The target was a DUF721 domain-containing protein from Acidobacteriota. Its site comprised a helical stretch (Leu74, Pro75, Glu78, Lys79), strand residues (Arg56 and Trp91 through Leu94) and neighbouring loops (Arg55, Arg89, Pro90, Arg95, Lys96).

Target sequence: MRPPGGFSPLEAAADGVLRRMSSGESALLWIQARWPRIVGEPLSRKIAPAALSGRRLTLSLLDPSWRKPVEAALPELEKKLAVELPRVRPWVVLRKGDA

Starting nanobody: EVQLVESGGGLVQPGGSLRLSCAASGRTSSLPVMAWFRQAPGQEREFVAGIKVATGNTLYADSVRGRFTNSRDNSKNTLYLQMNSLRAEDTAVYYCAATDRYSLDDIEGSSSYAYWGQGTLVTVSS

Predicted starting complex, target first:
Amino acid sequence: MRPPGGFSPLEAAADGVLRRMSSGESALLWIQARWPRIVGEPLSRKIAPAALSGRRLTLSLLDPSWRKPVEAALPELEKKLAVELPRVRPWVVLRKGDA
Amino acid sequence: EVQLVESGGGLVQPGGSLRLSCAASGRTSSLPVMAWFRQAPGQEREFVAGIKVATGNTLYADSVRGRFTNSRDNSKNTLYLQMNSLRAEDTAVYYCAATDRYSLDDIEGSSSYAYWGQGTLVTVSS
């Protein structure tokens, strides 16, 4: 059982390095690895982070029937992502051609 | 239906400033994104800045970052573009654009926007 906030020293160092990486590819991988924690399990099954270019975070819609509910939730999701990623402060868009 | 009307264009010397306005009318409360584009003679329309209407979160093109400020007055349904440190290459017709969805693969592409104003001319000349 892990105590609150308890990574091993090695795990904490690795996580800290990944969080501080500012390149688009590294930041995208960090977001992808933590996605269910960031947006919650239910939403993580409906949308996925697909690309990051500067501040622009592109999400793919995994279930096309959920387009309208996801669009309605984007402002609140963007606020939550700004808290989780204060250096990036993503500008969130939803990719049109999701499959 | 949404109508967009730009104003505030004019002639200004290099290094000068202008503030453009875009008045939105009609069904404006459901527009998630508004943007400024510009088009110089012989060029395609170029994205300048976009704003999330609900939050004020703004994305700028690299060519204008630090010089232009995008903002919105929700009480007047008006988008502003404050342009500082103007250069000759900023000479263009400036267009206001809007879309009724967040589903934008290419927010910098003009084809992503459903509503357009008629444009206002900005000329930067010594």
């Amino acid at each position: 059982m892990r105590p609150p906030g308890g990574f091993s020293p090695l795990e904490a160092a690795a996580d800290g390095v990944l969080r501080r990486m500012s390149s688009g590819e590294s930041a995208l991988l960090w977001i992808q690895a933590r996605w269910p924690r960031i947006v919650g399990e239910p939403l993580s099954r409906k949308i996925a982070p697909a690309a990051l270019s500067g501040r622009r975070l592109t999400l793919s819609l995994l279930d096309p029937s959920w387009r309208k509910p996801v669009e309605a939730a984007l402002p609140e999701l963007e606020k939550k992502l700004a808290v989780e990623l204060p250096r990036v402060r993503p500008w969130v868009v939803l990719r049109k051609g999701d499959a | 239906e949404v109508q967009l009307v730009e104003s505030g264009g004019g002639l200004v010397q290099p290094g000068g400033s202008l503030r453009l306005s875009c008045a939105a009318s009609g069904r404006t409360s459901s527009l998630p994104v508004m943007a400024w584009f510009r088009q110089a003679p012989g060029q395609e329309r170029e994205f300048v800045a976009g704003i999330k209407v609900a939050t004020g979160n703004t994305l700028y093109a690299d060519s204008v970052r630090g010089r232009f400020t995008n903002s919105r007055d929700n009480s007047k349904n008006t988008l502003y573009l404050q342009m500082n440190s103007l250069r000759a290459e900023d000479t263009a017709v400036y267009y206001c654009a809007a879309t009724d969805r967040y589903s934008l693969d290419d927010i910098e592409g003009s084809s992503s926007y459903a509503y357009w104003g008629q444009g206002t001319l900005v000329t930067v000349s010594s």

All structures and binding outcomes here were computed, not measured, and reflect a prediction model's judgement of the interface. Numbering runs sequentially along each chain rather than by an antibody scheme. Every substitution was in the binder, made on the running best, which at first was the starting nanobody.

Ile51Val, Lys52Asn, Leu104Val and Asp105Gln together made a poorer predicted binder. In CDR2, Lys52 had formed a salt bridge with target Glu78, lain against Trp91 and hydrogen-bonded to the Val92 backbone. A short, neutral asparagine probably could not do all that, though the variant had no reliable pose to check.

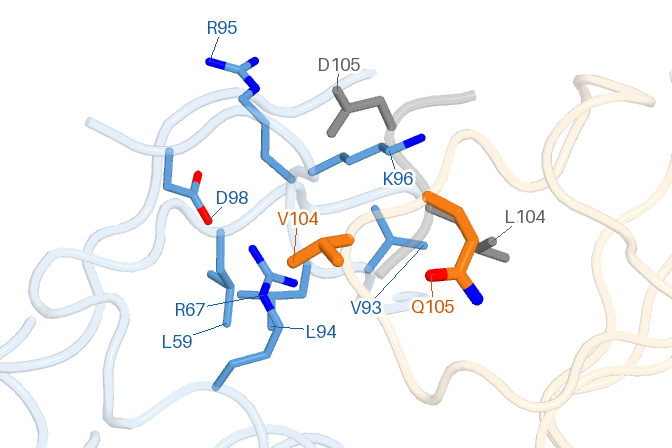
Asp105Gln and Leu104Val overlaid on the earlier pose near target Val93 to Lys96, with old side chains gray, new ones orange and target residues blue. The close-ups each come from a single predicted structure, whose polar contacts are dashed; the text follows the consensus of the predictions, so the two can differ.

With Asp105Tyr and Ile107Val in CDR3, the nanobody was expected to bind about as strongly. Asp105 had rested against target Arg95 and Lys96, and Ile107 against Arg56 and Trp91. The new contacts were uncertain, so this only hinted at tolerance, and neither substitution was kept.

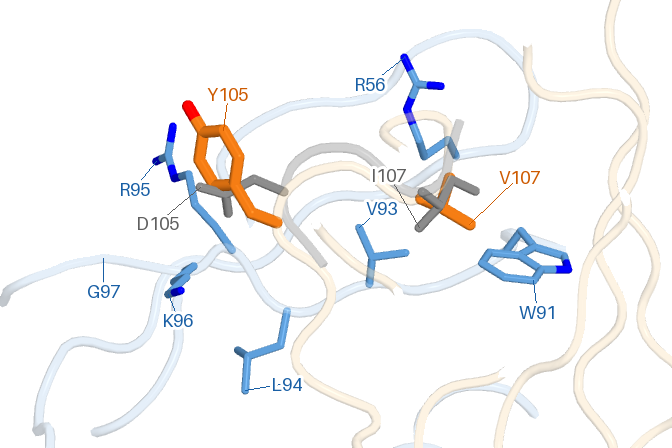
Asp105Tyr and Ile107Val near target Arg56, Trp91, Arg95 and Lys96.

For Lys52Met with Ser103Tyr, the computed outcome was a loss. Methionine kept much of lysine's length but lacked the charge for target Glu78, while tyrosine put a large ring where serine had hydrogen-bonded to target Glu71. No dependable pose emerged to show which mattered.

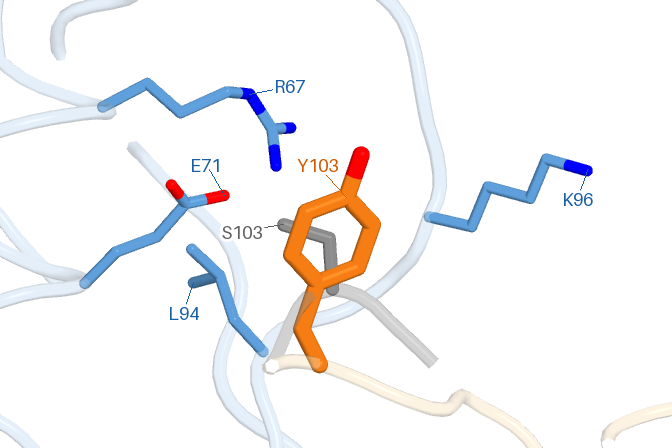
Ser103Tyr near target Glu71, Leu94 and Lys96.

Lys52Ile, Ser103Ile, Leu104Tyr and Ile107Glu weakened the modelled association and left the pose unresolved. The salt bridge was again forfeited, and a charge replaced the hydrocarbon that had lain against target Trp91. The binder's residue 104, whose backbone had paired with target Leu94, also became bulkier.

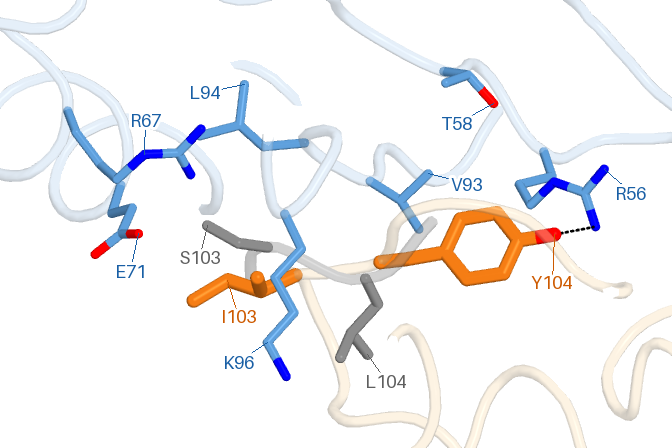
Leu104Tyr and Ser103Ile near target Glu71, Val93 and Leu94.

The variant carrying Leu59Tyr and Leu104Phe was predicted to be an impaired binder. Both leucines became aromatic, one having touched target Trp91 and the other Leu94. The rings may have fitted poorly, but the model could not place this variant with confidence.

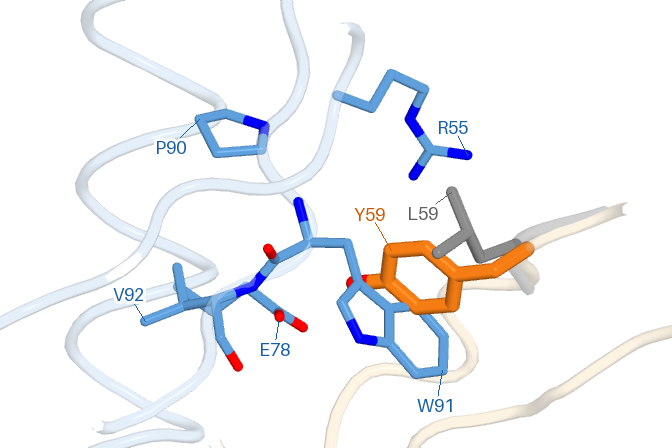
Leu59Tyr overlaid on the earlier pose near target Arg55, Pro90 and Trp91.

Arg101Gln with Asp105Asn made a roughly equivalent predicted binder and was not carried forward. Arg101 had no stable partner at this stage, and asparagine kept aspartate's shape without its charge. That charge, beside target Arg95 and Lys96, therefore seemed dispensable, although the pose was uncertain.

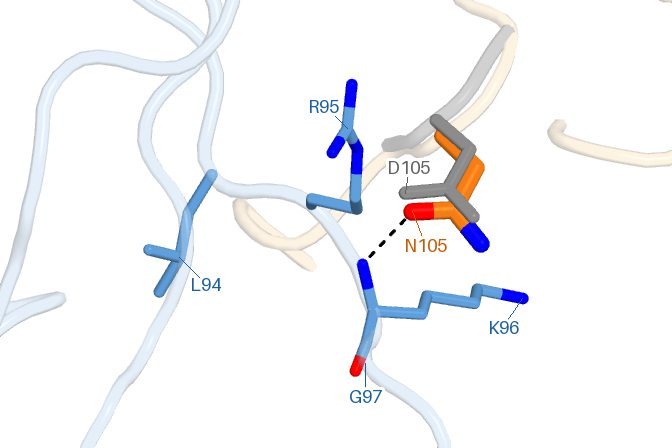
Asp105Asn near target Arg95 and Lys96.

With Ser103Ala and Asp105Glu, the nanobody was expected to bind far more strongly, and it became the running best. Residue 103 gave up its hydrogen bond to target Glu71, settled against Val93 and Leu94, and paired backbone to backbone with Leu94. Glu105 kept aspartate's contacts, while the binder's Tyr102 gained packing and a hydrogen bond with target Glu78. A small nonpolar side chain plausibly let CDR3 sit closer to the strand, though neither substitution was tested alone.

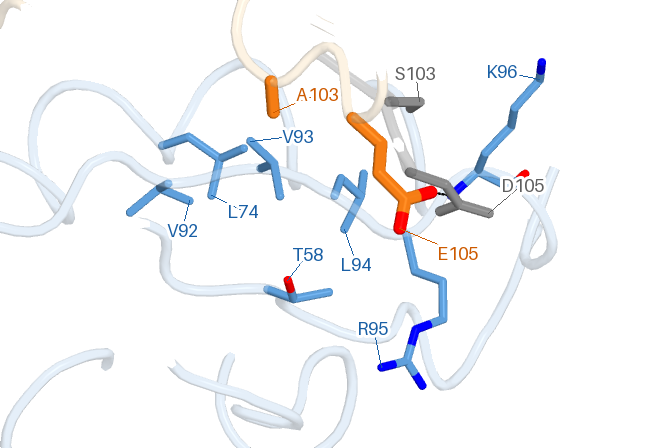
Asp105Glu and Ser103Ala beside target Val93, Leu94, Arg95 and Lys96.

The computed outcome for Thr58Glu with Ala103Trp was a loss. Glu58 preserved the backbone hydrogen bond to target Arg55. Trp103 still paired with target Leu94 and reached Glu71, Leu74 and Lys96, but the binder's Tyr102 lost target Glu78 and its Thr55 lost target Lys79. The large ring may have made its own contacts by displacing others along the helix.

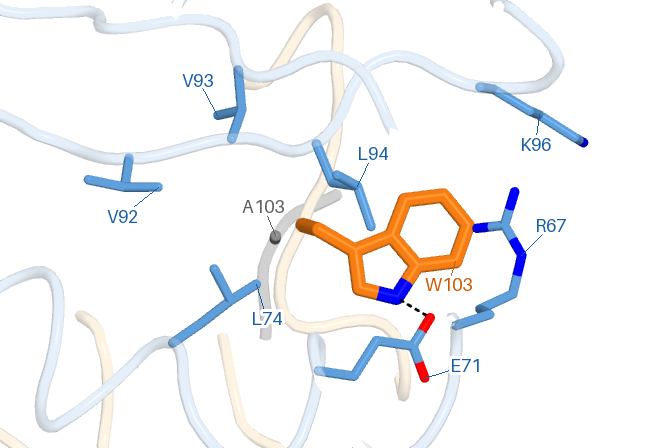
Ala103Trp among target Glu71, Leu74, Leu94 and Lys96.

Asn57Leu and Glu108Gln weakened the predicted association. Asn57 had hydrogen-bonded to target Arg55, Glu78 and the Pro90 backbone, whereas leucine could only lean on Glu78, Arg89 and Trp91. Gln108 lost glutamate's salt bridge with target Arg56. New packing between the binder's Leu59 and target Arg55 apparently did not repay these polar losses.

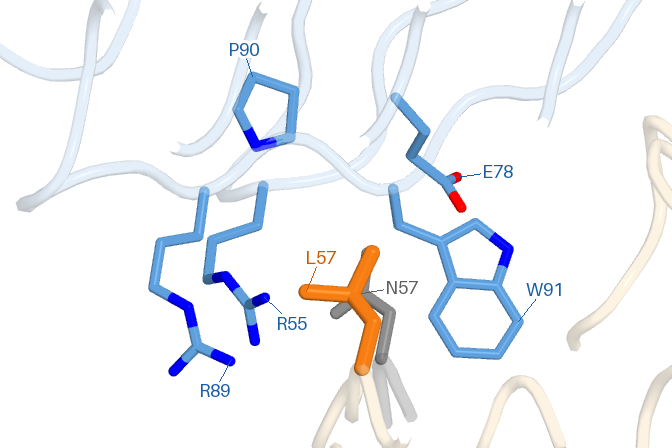
Asn57Leu near target Arg55, Glu78, Arg89 and Trp91.

Pro32Ala, Val33Ile, Tyr102Phe and Asp106Asn yielded an improved binder in the prediction, and all were carried forward. In CDR1, the longer Ile33 reached target Trp91, which valine no longer touched steadily. Phe102 stayed against target Leu74, Pro75 and Glu78 without tyrosine's hydrogen bond, suggesting that the ring was the useful part. Residues 32 and 106 made no lasting contact before or after. Elsewhere, the binder's Thr55 and Asn57 gained packing on target Glu78 and Asn57 bonded to the Arg89 backbone, while Glu105 lost its bond to the target's Lys96 backbone.

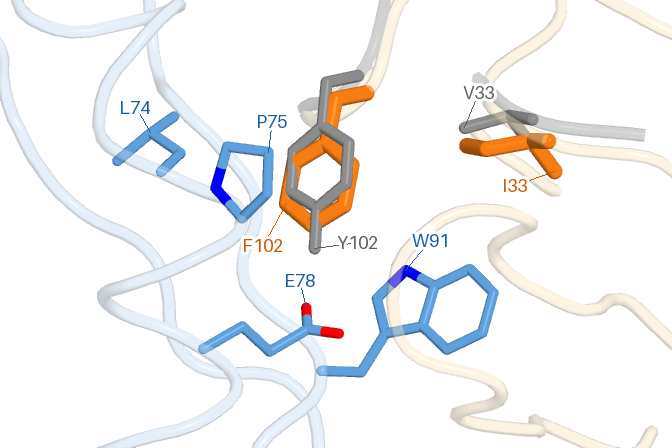
Tyr102Phe and Val33Ile with target Leu74, Pro75, Glu78 and Trp91.

Gly50Glu with Lys52Ser made a much poorer predicted binder, with no trustworthy pose. Gly50 had only grazed target Trp91, so glutamate may have crowded that ring. Serine offered neither the reach nor the charge that lysine had brought to target Glu78.

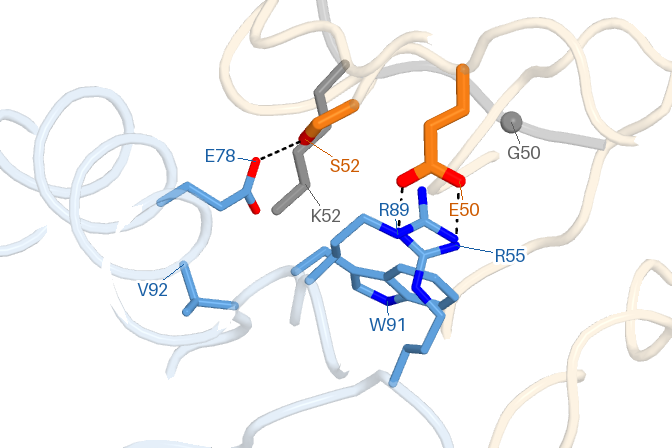
Lys52Ser and Gly50Glu near target Glu78, Trp91 and Val92.

With Ala54Arg and Phe102Gly, the nanobody was expected to bind far less strongly. Glycine abandoned the packing on target Leu74, Pro75 and Glu78, and Arg54 found no steady partner where alanine had brushed Pro75 and Lys79. The binder's Thr55, Asn57 and Ala103 also shed contacts, although Glu105 regained its bond to target Lys96. Uncovering the helix's nonpolar patch was the likeliest cost.

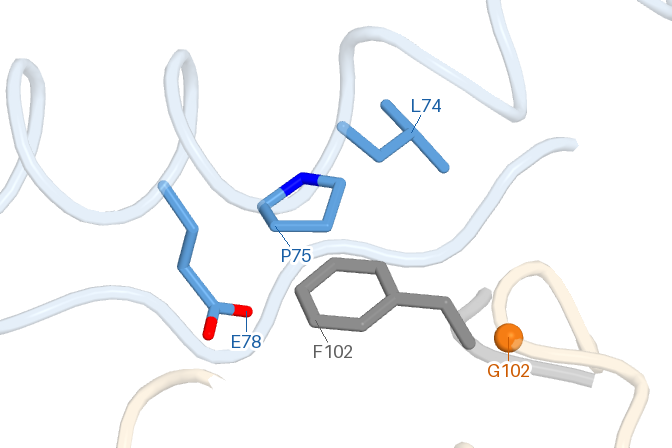
Phe102Gly opposite target Leu74, Pro75 and Glu78.

For Asn57Met, Arg101Leu, Leu104Phe and Ile107Val, the computed outcome was a large loss, without a credible pose. Methionine could not reproduce Asn57's hydrogen bonds, and leucine removed a salt bridge that Arg101 had by then formed with target Glu71. These seemed likelier causes than Ile107Val, which had appeared earlier in a neutral variant.

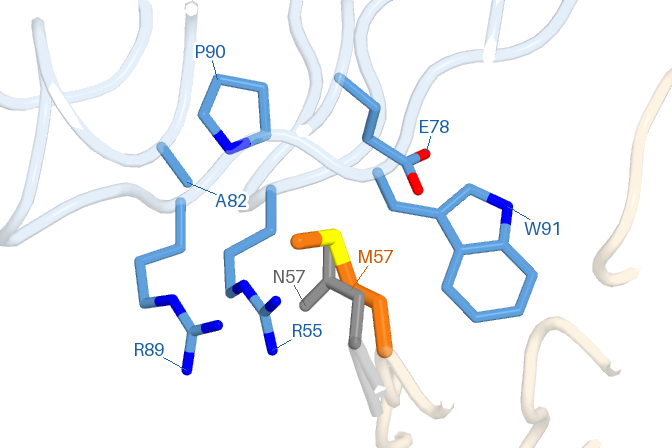
Asn57Met near target Arg55, Glu78, Arg89 and Pro90.

Lys52Leu with Arg101Leu greatly weakened the modelled association. Both positive charges facing the target's helix were removed, and with them the means to pair with Glu78 and Glu71. Leucine probably could not compensate through packing, though the binding geometry was unresolved.

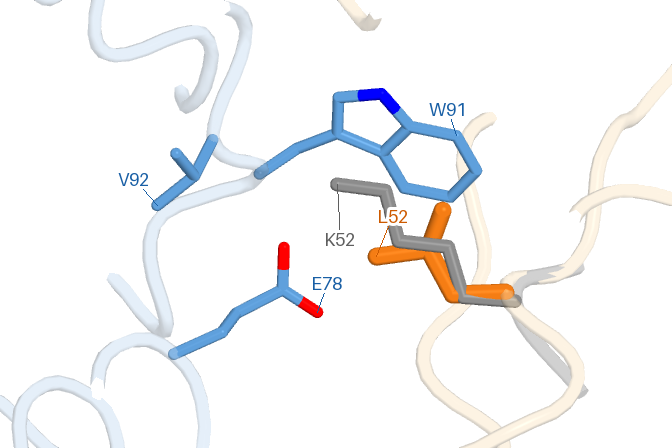
Lys52Leu overlaid on the earlier pose near target Glu78, Trp91 and Val92.

The variant with Leu104Pro and Ile107Pro was a predicted improvement and became the running best. Pro104, like leucine, only skimmed target Val93. Pro107 retained the packing on target Arg56 and Trp91 and added Val93, while the binder's Ala103 lost its packing on target Leu94 but kept the backbone pairing. Because proline restricts the backbone, the pair may have held CDR3 in a suitable shape, which contacts alone could not establish.

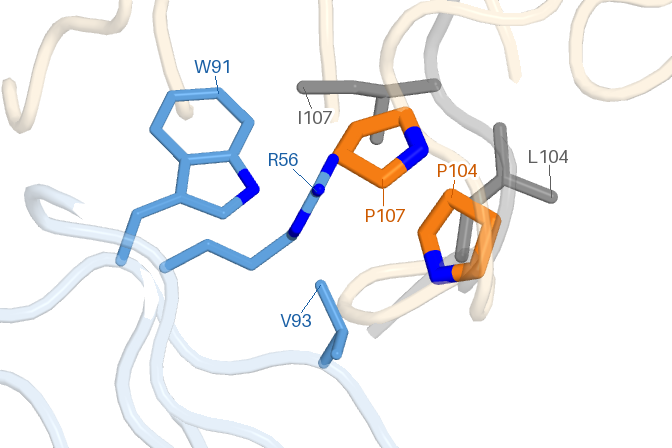
Ile107Pro and Leu104Pro beside target Arg56, Trp91 and Val93.

Lys52Ile with Thr58Tyr made a far poorer predicted binder that could not be placed reliably. Thr58 had bonded to target Arg55 through its backbone, which tyrosine could in principle still do. Suspicion therefore fell on losing lysine's bonds to target Glu78 and Val92.

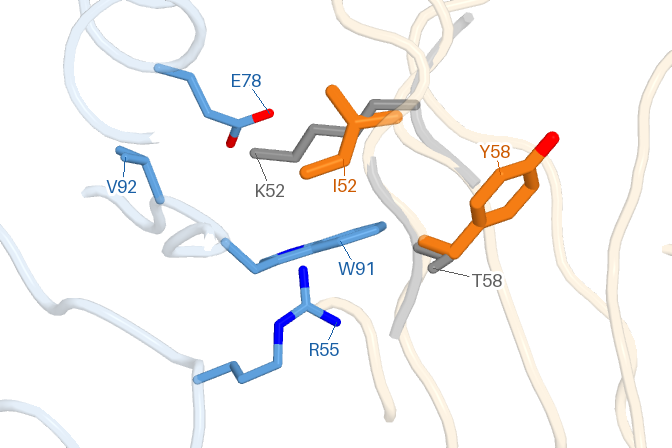
Lys52Ile and Thr58Tyr overlaid on the earlier pose near target Arg55, Glu78 and Trp91.

The best design overall was the variant with Leu104Pro and Ile107Pro, which also carried Pro32Ala, Val33Ile, Tyr102Phe, Ser103Ala, Asp105Glu and Asp106Asn. It had a confidently modelled interface and was predicted to bind far better than the starting nanobody.

Final sequence: EVQLVESGGGLVQPGGSLRLSCAASGRTSSLAIMAWFRQAPGQEREFVAGIKVATGNTLYADSVRGRFTNSRDNSKNTLYLQMNSLRAEDTAVYYCAATDRFAPENPEGSSSYAYWGQGTLVTVSS

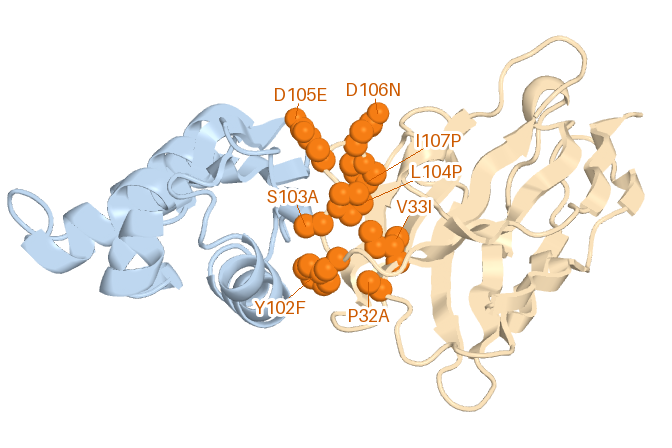
The final complex, with the target pale blue, the binder pale orange and side chains that differ from the start as orange spheres.

The predictions favored a binder that surrounded target Trp91 with compact nonpolar side chains (Ile33, Leu59, Pro107) and met Glu78 and its neighbours with polar groups (Lys52, Thr55, Asn57). In CDR3 they favored an aromatic ring at 102 over target Leu74 and Pro75, alanine at 103 against the strand, and proline at 104 alongside Pro107. Position 105 seemed more permissive.

They disfavored bulky side chains at 103, aromatics at 104, nonpolar replacements for Asn57, removing the ring at 102 and, more tentatively, giving up the charges of Glu108 or Arg101. Each of these lessons came from combined substitutions, but the most consistent was to keep the binder's lysine facing target Glu78: every variant that replaced Lys52 was predicted to bind more weakly.